Designing a minibinder against a Paenibacillus acyl carrier protein

The binder covers a largely helical face of this acyl carrier protein from Paenibacillus. Methionine, valine and leucine side chains form a greasy patch there, bordered by an arginine and several acidic residues. The binder, an 85-residue miniprotein, meets it with helix 1, helix 4 and the loop leading into helix 4.

Target sequence: MSGNILTSEELITAVKFKVASELAIKEAFNDDADLTHYGLDSMSTVRMLVSLEEEFQVTFEDEDLLLENFRTVIKIAQLLEKRK

Starting binder: MSEEAKRILKFLADYLFDFYFENRELMSDEQLQILEDAVDYFEDGDYKGFLENMRRLYEEVGKKTEEKKAAEWALRKAERIYRNN

In silico complex, binder last:
Amino acid sequence: MSGNILTSEELITAVKFKVASELAIKEAFNDDADLTHYGLDSMSTVRMLVSLEEEFQVTFEDEDLLLENFRTVIKIAQLLEKRK
Amino acid sequence: MSEEAKRILKFLADYLFDFYFENRELMSDEQLQILEDAVDYFEDGDYKGFLENMRRLYEEVGKKTEEKKAAEWALRKAERIYRNN
């Protein structure tokens, strides 16, 4: 269990599942889709940040805490890779 | 405080203001005034006043909500940014 490292593809899939759950997205959406079109706002961003920290065992740095960094699955996955 | 720190602090403040506004039915008139004052403090650049009011609202209101973990997380991050900048 410990030491499992997700490939970039596996990470994208995991992030996409998490995002769909947090925003209640019921349809397919692209990895580069603008999540503000699916209801991402300041409240859902913070909820997602806390959930991502717990699930992926990362701690986001202060400079990460901007809405723009969380607007797409790709950006979220890139940030998680940077902080693992 | 740097411009980057101010942007991050605004991101956290927007969450906290929206959070308490969404929970306003749980708040007394005095607590609502504390929220209004905190918005004014933030707009005036009085980040200490803003944070003191947010901490009080967390202790009196925020920690009793289902979203208490996120509210505390946001408050602690904001306090840390202020303390370090």
């Amino acid at each position: 269990m410990s030491g499992n490292i997700l490939t970039s593809e596996e990470l994208i899939t995991a992030v996409k599942f998490k995002v769909a759950s947090e925003l209640a997205i019921k349809e397919a959406f692209n990895d580069d889709a603008d999540l503000t079109h699916y209801g991402l706002d300041s409240m859902s961003t913070v909820r997602m940040l806390v959930s991502l920290e717990e699930e992926f065992q990362v701690t986001f740095e202060d400079e990460d805490l901007l809405l723009e960094n969380f607007r797409t699955v790709i950006k979220i996955a890139q940030l998680l890779e940077k902080r693992k | 405080m740097s411009e980057e720190a101010k942007r991050i602090l605004k991101f956290l403040a927007d969450y906290l203001f929206d959070f308490y506004f969404e929970n306003r039915e749980l708040m007394s008139d005095e607590q609502l005034q504390i929220l209004e004052d905190a918005v004014d403090y933030f707009e005036d650049g009085d980040y200490k006043g803003f944070l003191e009011n947010m901490r009080r609202l967390y202790e009196e209101v925020g920690k009793k909500t289902e979203e208490k973990k996120a509210a505390e997380w946001a408050l602690r991050k904001a306090e840390r940014i202020y303390r370090n900048n």

All structures and binding effects described here come from computation, with nothing measured. Each variant carries mutations in the binder and is compared with the template, the best design up to that point.

What does Glu67Asp do in the binder's loop? The modelled interaction gets stronger, and this variant becomes the template. Glutamate both packed against the target's Arg47 and formed a salt bridge with it, whereas aspartate keeps just the bridge. The shorter side chain may hold the charge in place with less flexibility.

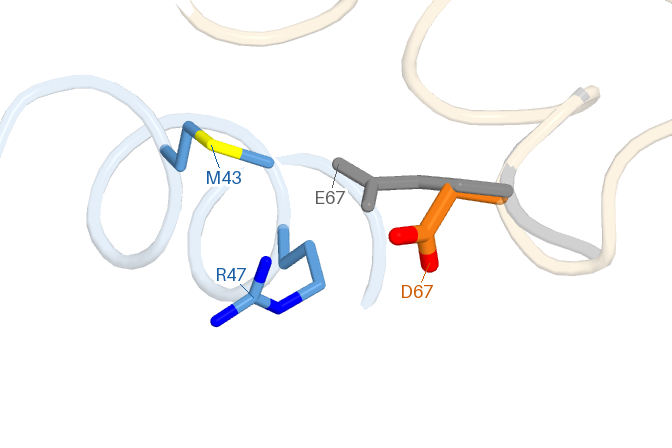
Glu67Asp beside target Met43 and Arg47, with the old side chain gray, the new one orange and target residues blue. The close-ups each come from a single predicted structure, whose polar contacts are dashed; the text goes by what most predictions agree on, which may be fewer bonds.

How does Asp67Trp+Arg80Tyr fare? The modelled interaction becomes much weaker. Tryptophan rests against target Arg47 but cannot pair with its charge, and Tyr80 on helix 4 gives up the salt bridge to target Asp62. Binder Lys77 also loses its hydrogen bond to the backbone of target Phe60. Lost charge pairing is a plausible cause, though neither mutation can be blamed alone.

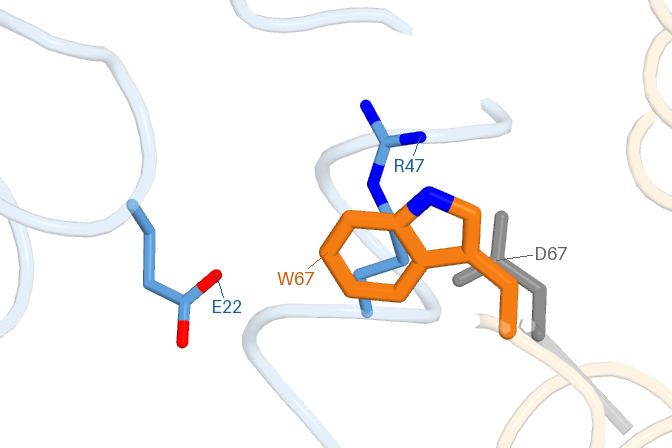
Asp67Trp, shown with the target's Glu22 and Arg47.

What follows from Trp73Phe+Arg80His, both on helix 4? Together they strengthen the modelled interaction and enter the template. Phenylalanine keeps tryptophan's packing on target Leu49, Val50 and Leu65, while releasing Val46 and Glu53. Histidine holds target Asp62 through a hydrogen bond in place of the salt bridge. Binder Ile8 gains packing on target Glu63, so the helices may settle better, but the credit cannot be divided.

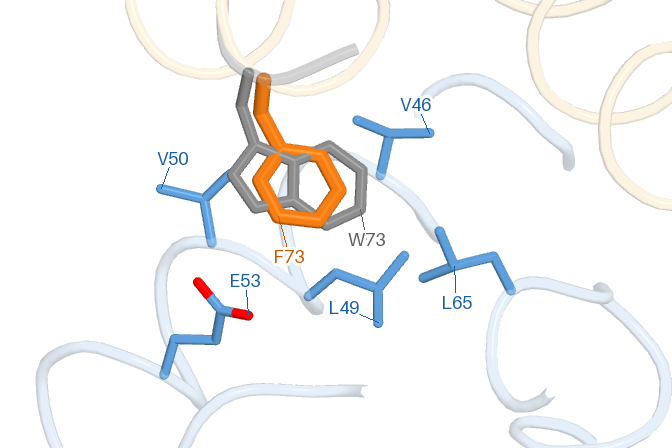
Trp73Phe among target Val46, Leu49, Val50, Glu53 and Leu65.

Does Arg7Lys on helix 1 make a difference? The modelled interaction is essentially unchanged, so the template stays. Arginine lay against target Leu66, which lysine only grazes. This contact seems to contribute little.

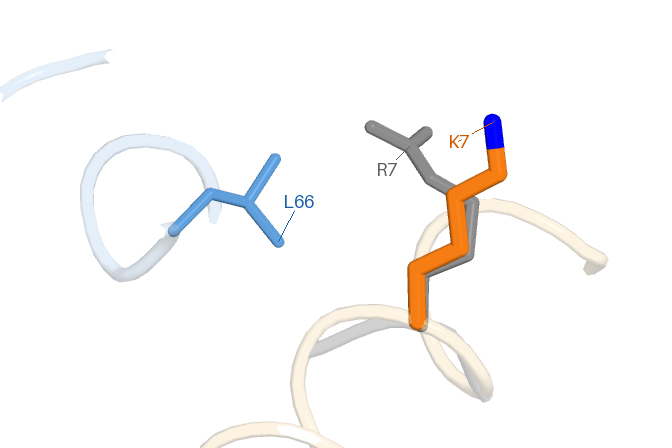
Arg7Lys next to target Leu66.

What about Asp18His+Phe19Ile, farther along helix 1? This pair weakens the modelled interaction and is dropped. Both new side chains still touch target Met43, but the hydrogen bond from Asp18 to target Ser42 disappears, as does binder Tyr15's packing on that serine. A looser hold around Ser42 may explain the result, with either mutation potentially responsible.

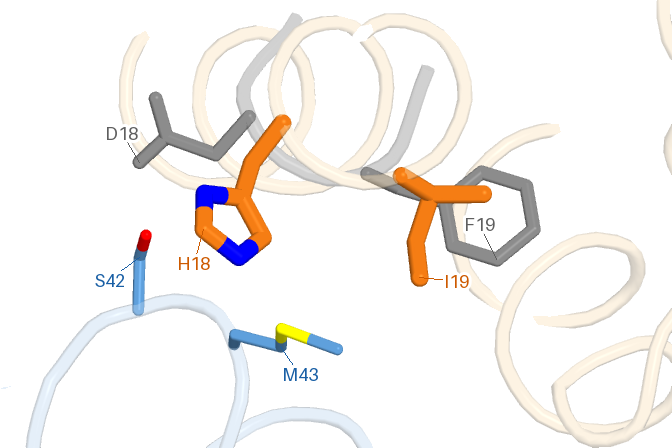
Asp18His+Phe19Ile facing target Ser42 and Met43.

What happens with Phe11Tyr on helix 1? The modelled interaction gets far weaker. Phenylalanine nestled among target Ser42, Thr45, Val46, Leu49, Leu65, Leu66 and Leu67. Tyrosine hydrogen-bonds to the Leu65 backbone but packs only on Leu65 and Leu67. The added hydroxyl apparently prevents the ring from seating in this mostly nonpolar pocket.

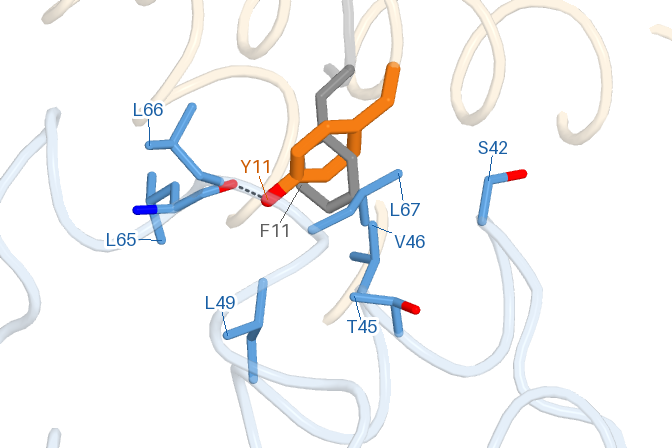
Phe11Tyr with target Ser42, Thr45, Val46, Leu49 and Leu65 through Leu67.

How does helix 4 respond to Phe73Val+Lys77Val? The modelled interaction weakens sharply, and the binder can no longer be placed reliably on the target. Phe73 had covered target Leu49, Val50 and Leu65, while Lys77 reached Leu65 and the Phe60 backbone. Valine is probably too short for these roles and favors helices less, but no new contacts are available to confirm this.

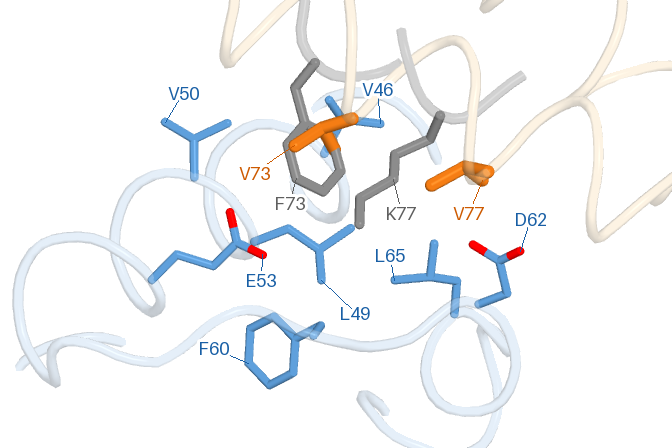
Phe73Val+Lys77Val near target Leu49, Val50, Phe60, Leu65 and their neighbors.

And Lys77Arg on its own? It makes the modelled interaction stronger and is carried into the template. Arginine preserves lysine's hydrogen bond to the backbone of target Phe60 and its packing on Leu65, while adding salt bridges to Glu53 and Asp62. Its broad guanidinium group appears well suited to spanning this acidic rim.

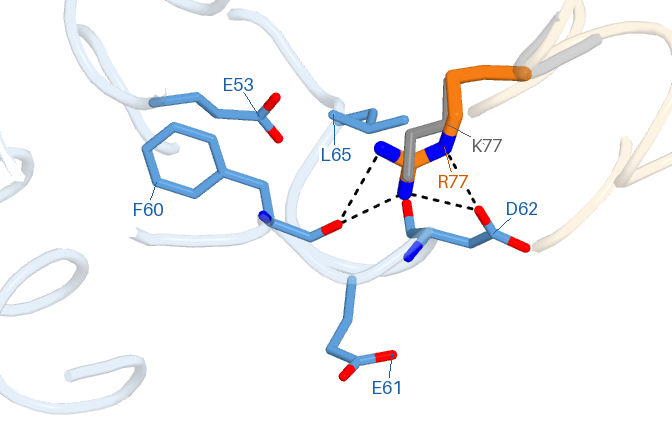
Lys77Arg with target Glu53, Phe60, Glu61, Asp62 and Leu65.

What is the effect of Lys69Pro, early in helix 4? The modelled interaction holds about level, and the template keeps lysine. The salt bridge to target Glu54 goes, and proline merely brushes Val50, while binder Asp67 gains packing on target Arg47. The lost bridge may be worth little, and proline is often tolerated in a helix's first turn.

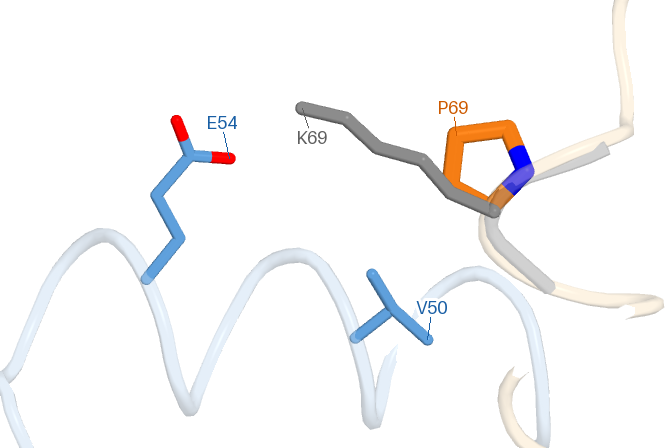
Lys69Pro beside target Val50 and Glu54.

Where does Phe73Ile lead? To a weaker modelled interaction, so phenylalanine stays. Isoleucine retains target Val50 but misses Leu49 and Leu65, and binder Asp18 loses its hydrogen bond to target Ser42. Being hydrophobic seems insufficient here without the reach of an aromatic ring.

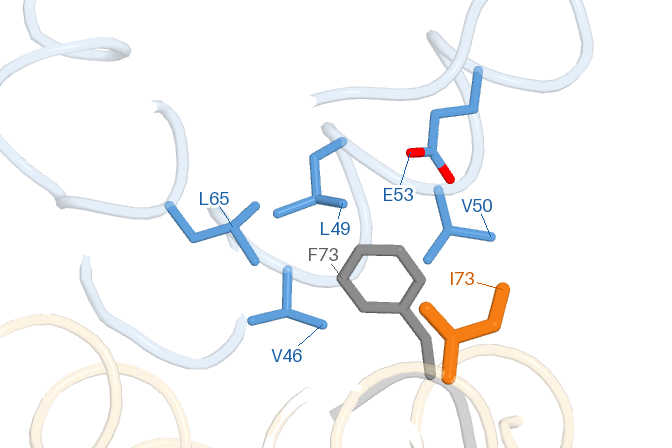
Phe73Ile among target Val46, Leu49, Val50, Glu53 and Leu65.

What does Phe11Tyr do now that the template contains Arg77? Again the modelled interaction is much weaker. This time tyrosine packs only on target Ser42 and Thr45, leaving Val46 and the leucines. Binder Arg77 gains a hydrogen bond to the backbone of target Glu61, but that evidently cannot offset a poorly filled pocket.

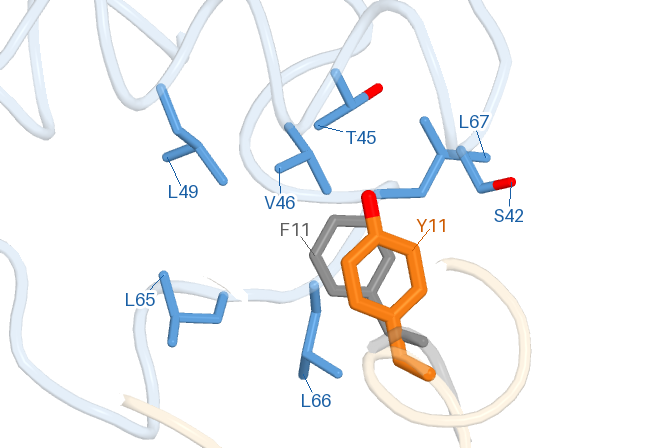
Phe11Tyr with target Ser42, Thr45, Val46, Leu49 and Leu65 through Leu67.

How does Ile8Leu on helix 1 compare? The modelled interaction weakens, and the mutation is discarded. Leucine keeps isoleucine's contacts with target Asp62, Glu63 and Leu66 but loses Leu65. Since these side chains are the same size, the position of the branch probably matters.

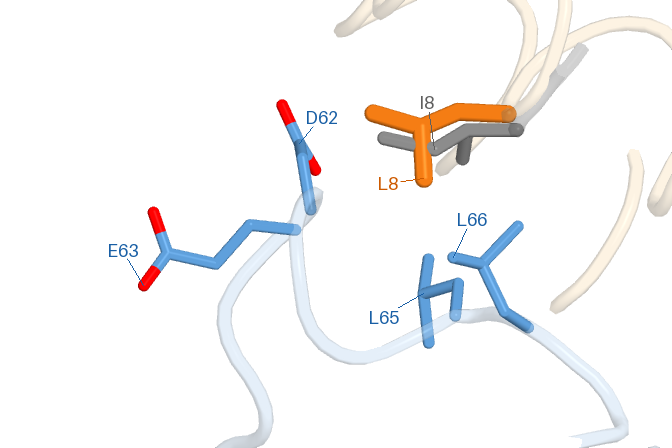
Ile8Leu against target Asp62, Glu63, Leu65 and Leu66.

What comes of Phe11Val? The modelled interaction is far weaker than the template's. Of phenylalanine's partners on the target, valine touches only Ser42, and binder Tyr15 and Asp18 lose their hold on that serine. A small side chain presumably leaves the pocket empty and unsettles helix 1.

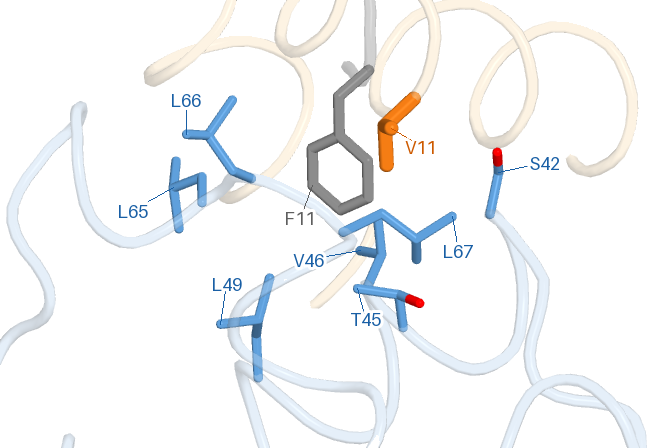
Phe11Val with target Ser42, Thr45, Val46, Leu49 and Leu65 through Leu67.

What does Tyr15Gln do one helical turn along? It greatly weakens the modelled interaction. Tyrosine packed on target Ser42, Met43 and Val46, and glutamine loses Met43. Although binder Phe73 picks up target Val46 and Glu53, a flexible polar side chain seems a poor substitute for a ring over the methionine.

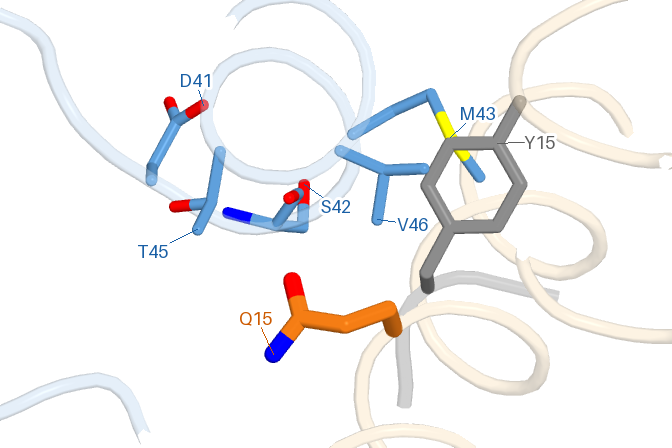
Tyr15Gln near target Asp41, Ser42, Met43, Thr45 and Val46.

How does Ile8Val turn out? The modelled interaction stays about the same, and isoleucine is retained. Valine lets go of target Glu63 but keeps Asp62, Leu65 and Leu66. Set beside the leucine variant, this suggests that branching close to the backbone preserves a useful contact with Leu65.

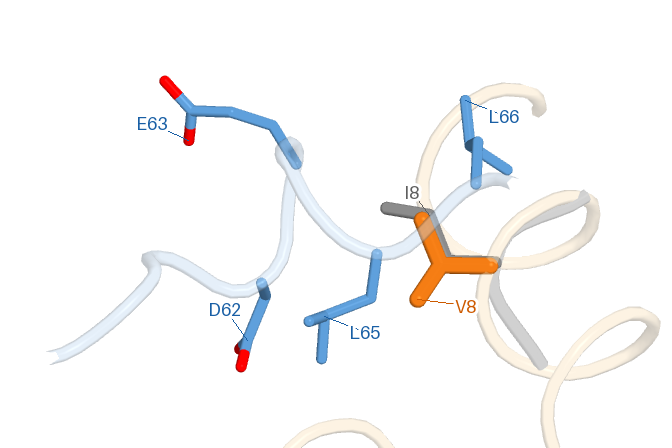
Ile8Val against target Asp62, Glu63, Leu65 and Leu66.

What results from Phe11Pro? A much weaker modelled interaction. Proline hardly reaches target Ser42 and makes none of phenylalanine's other contacts, while binder Tyr15 and Asp18 lose Ser42 and binder Glu22 loses target Met43. Besides vacating the pocket, proline may distort helix 1.

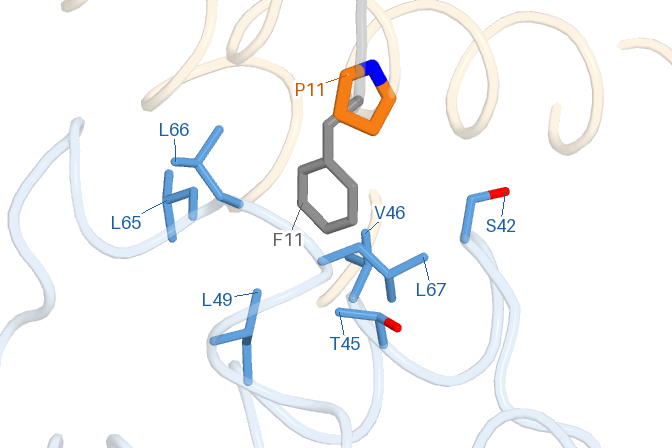
Phe11Pro with target Ser42, Thr45, Val46, Leu49 and Leu65 through Leu67.

How does Phe11Gln+Asp67Glu perform? The modelled interaction gets weaker, and the template stands. Glutamine hydrogen-bonds to the backbone of target Leu65 and Leu67 and packs on Leu66 and Leu67, but abandons the helical side of the pocket. Glu67 keeps the salt bridge to target Arg47. The hydrogen bonds may partly compensate for the missing ring, though the mutations' effects cannot be separated.

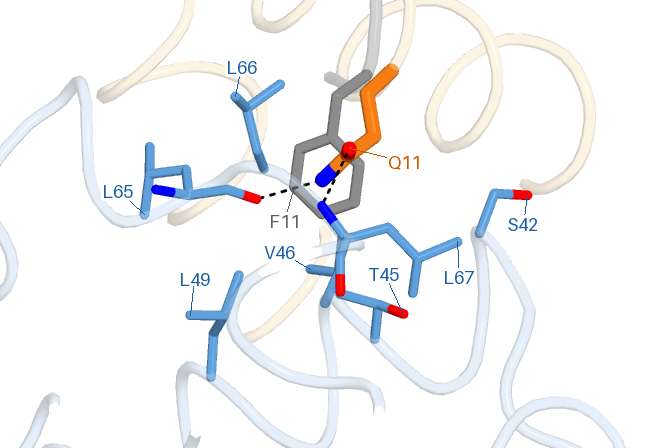
Phe11Gln with target Ser42, Thr45, Val46, Leu49 and Leu65 through Leu67.

What happens with Phe11Asp+Lys69Ile? The modelled interaction weakens greatly, with no dependable binding arrangement emerging. Aspartate would put a charge in the greasy pocket, and isoleucine cannot form Lys69's salt bridge to target Glu54. Since Lys69Pro was tolerated, aspartate is the likelier cause, but this remains an inference.

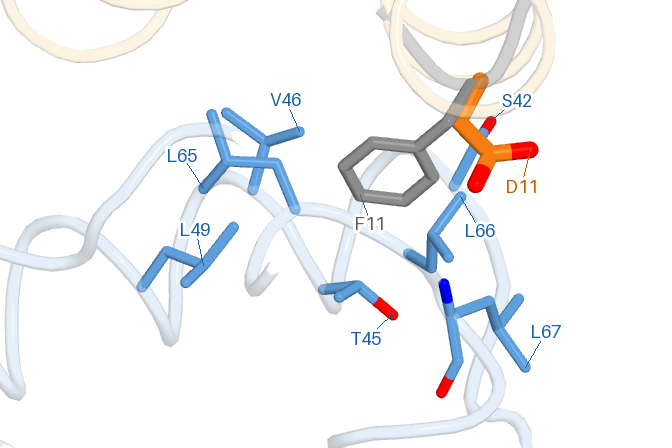
Phe11Asp, with the variant laid onto the earlier design's pose, among target Ser42, Thr45, Val46, Leu49 and Leu65 through Leu67.

The best design overall carries Glu67Asp+Trp73Phe+Lys77Arg+Arg80His. Its modelled interaction is far stronger than that of the starting binder, and its interface is predicted with confidence.

Final binder: MSEEAKRILKFLADYLFDFYFENRELMSDEQLQILEDAVDYFEDGDYKGFLENMRRLYEEVGKKTEDKKAAEFALRRAEHIYRNN

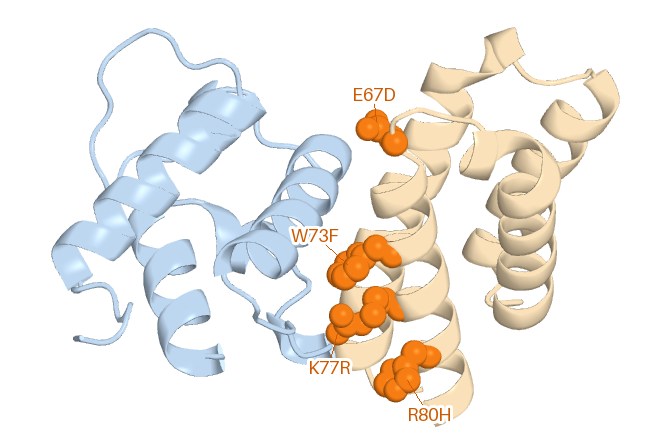
The final complex, with the target pale blue, the binder pale orange and side chains that differ from the start as orange spheres.

For this target, the predictions favor an aromatic center with a polar rim. Binder position 11 wants phenylalanine in the pocket lined by target Val46, Leu49 and Leu65 through Leu67. Tyrosine at 15 covers target Met43, and phenylalanine at 73 reaches Leu49, Val50 and Leu65. Position 8 suits isoleucine or valine better than leucine, and Asp18 with Phe19 is favored over the pair tried in their place.

Around the rim, the models prefer aspartate at binder position 67 facing target Arg47, and arginine at 77 spanning target Glu53 and Asp62. Histidine at 80, tested only alongside Trp73Phe, keeps a polar link to Asp62. Positions 7 and 69 appear more forgiving. The predictions argue against shrinking the central rings to small aliphatic residues, making position 11 polar even by a hydroxyl, putting glutamine at 15, or giving up the polar links at 67 and 80 together.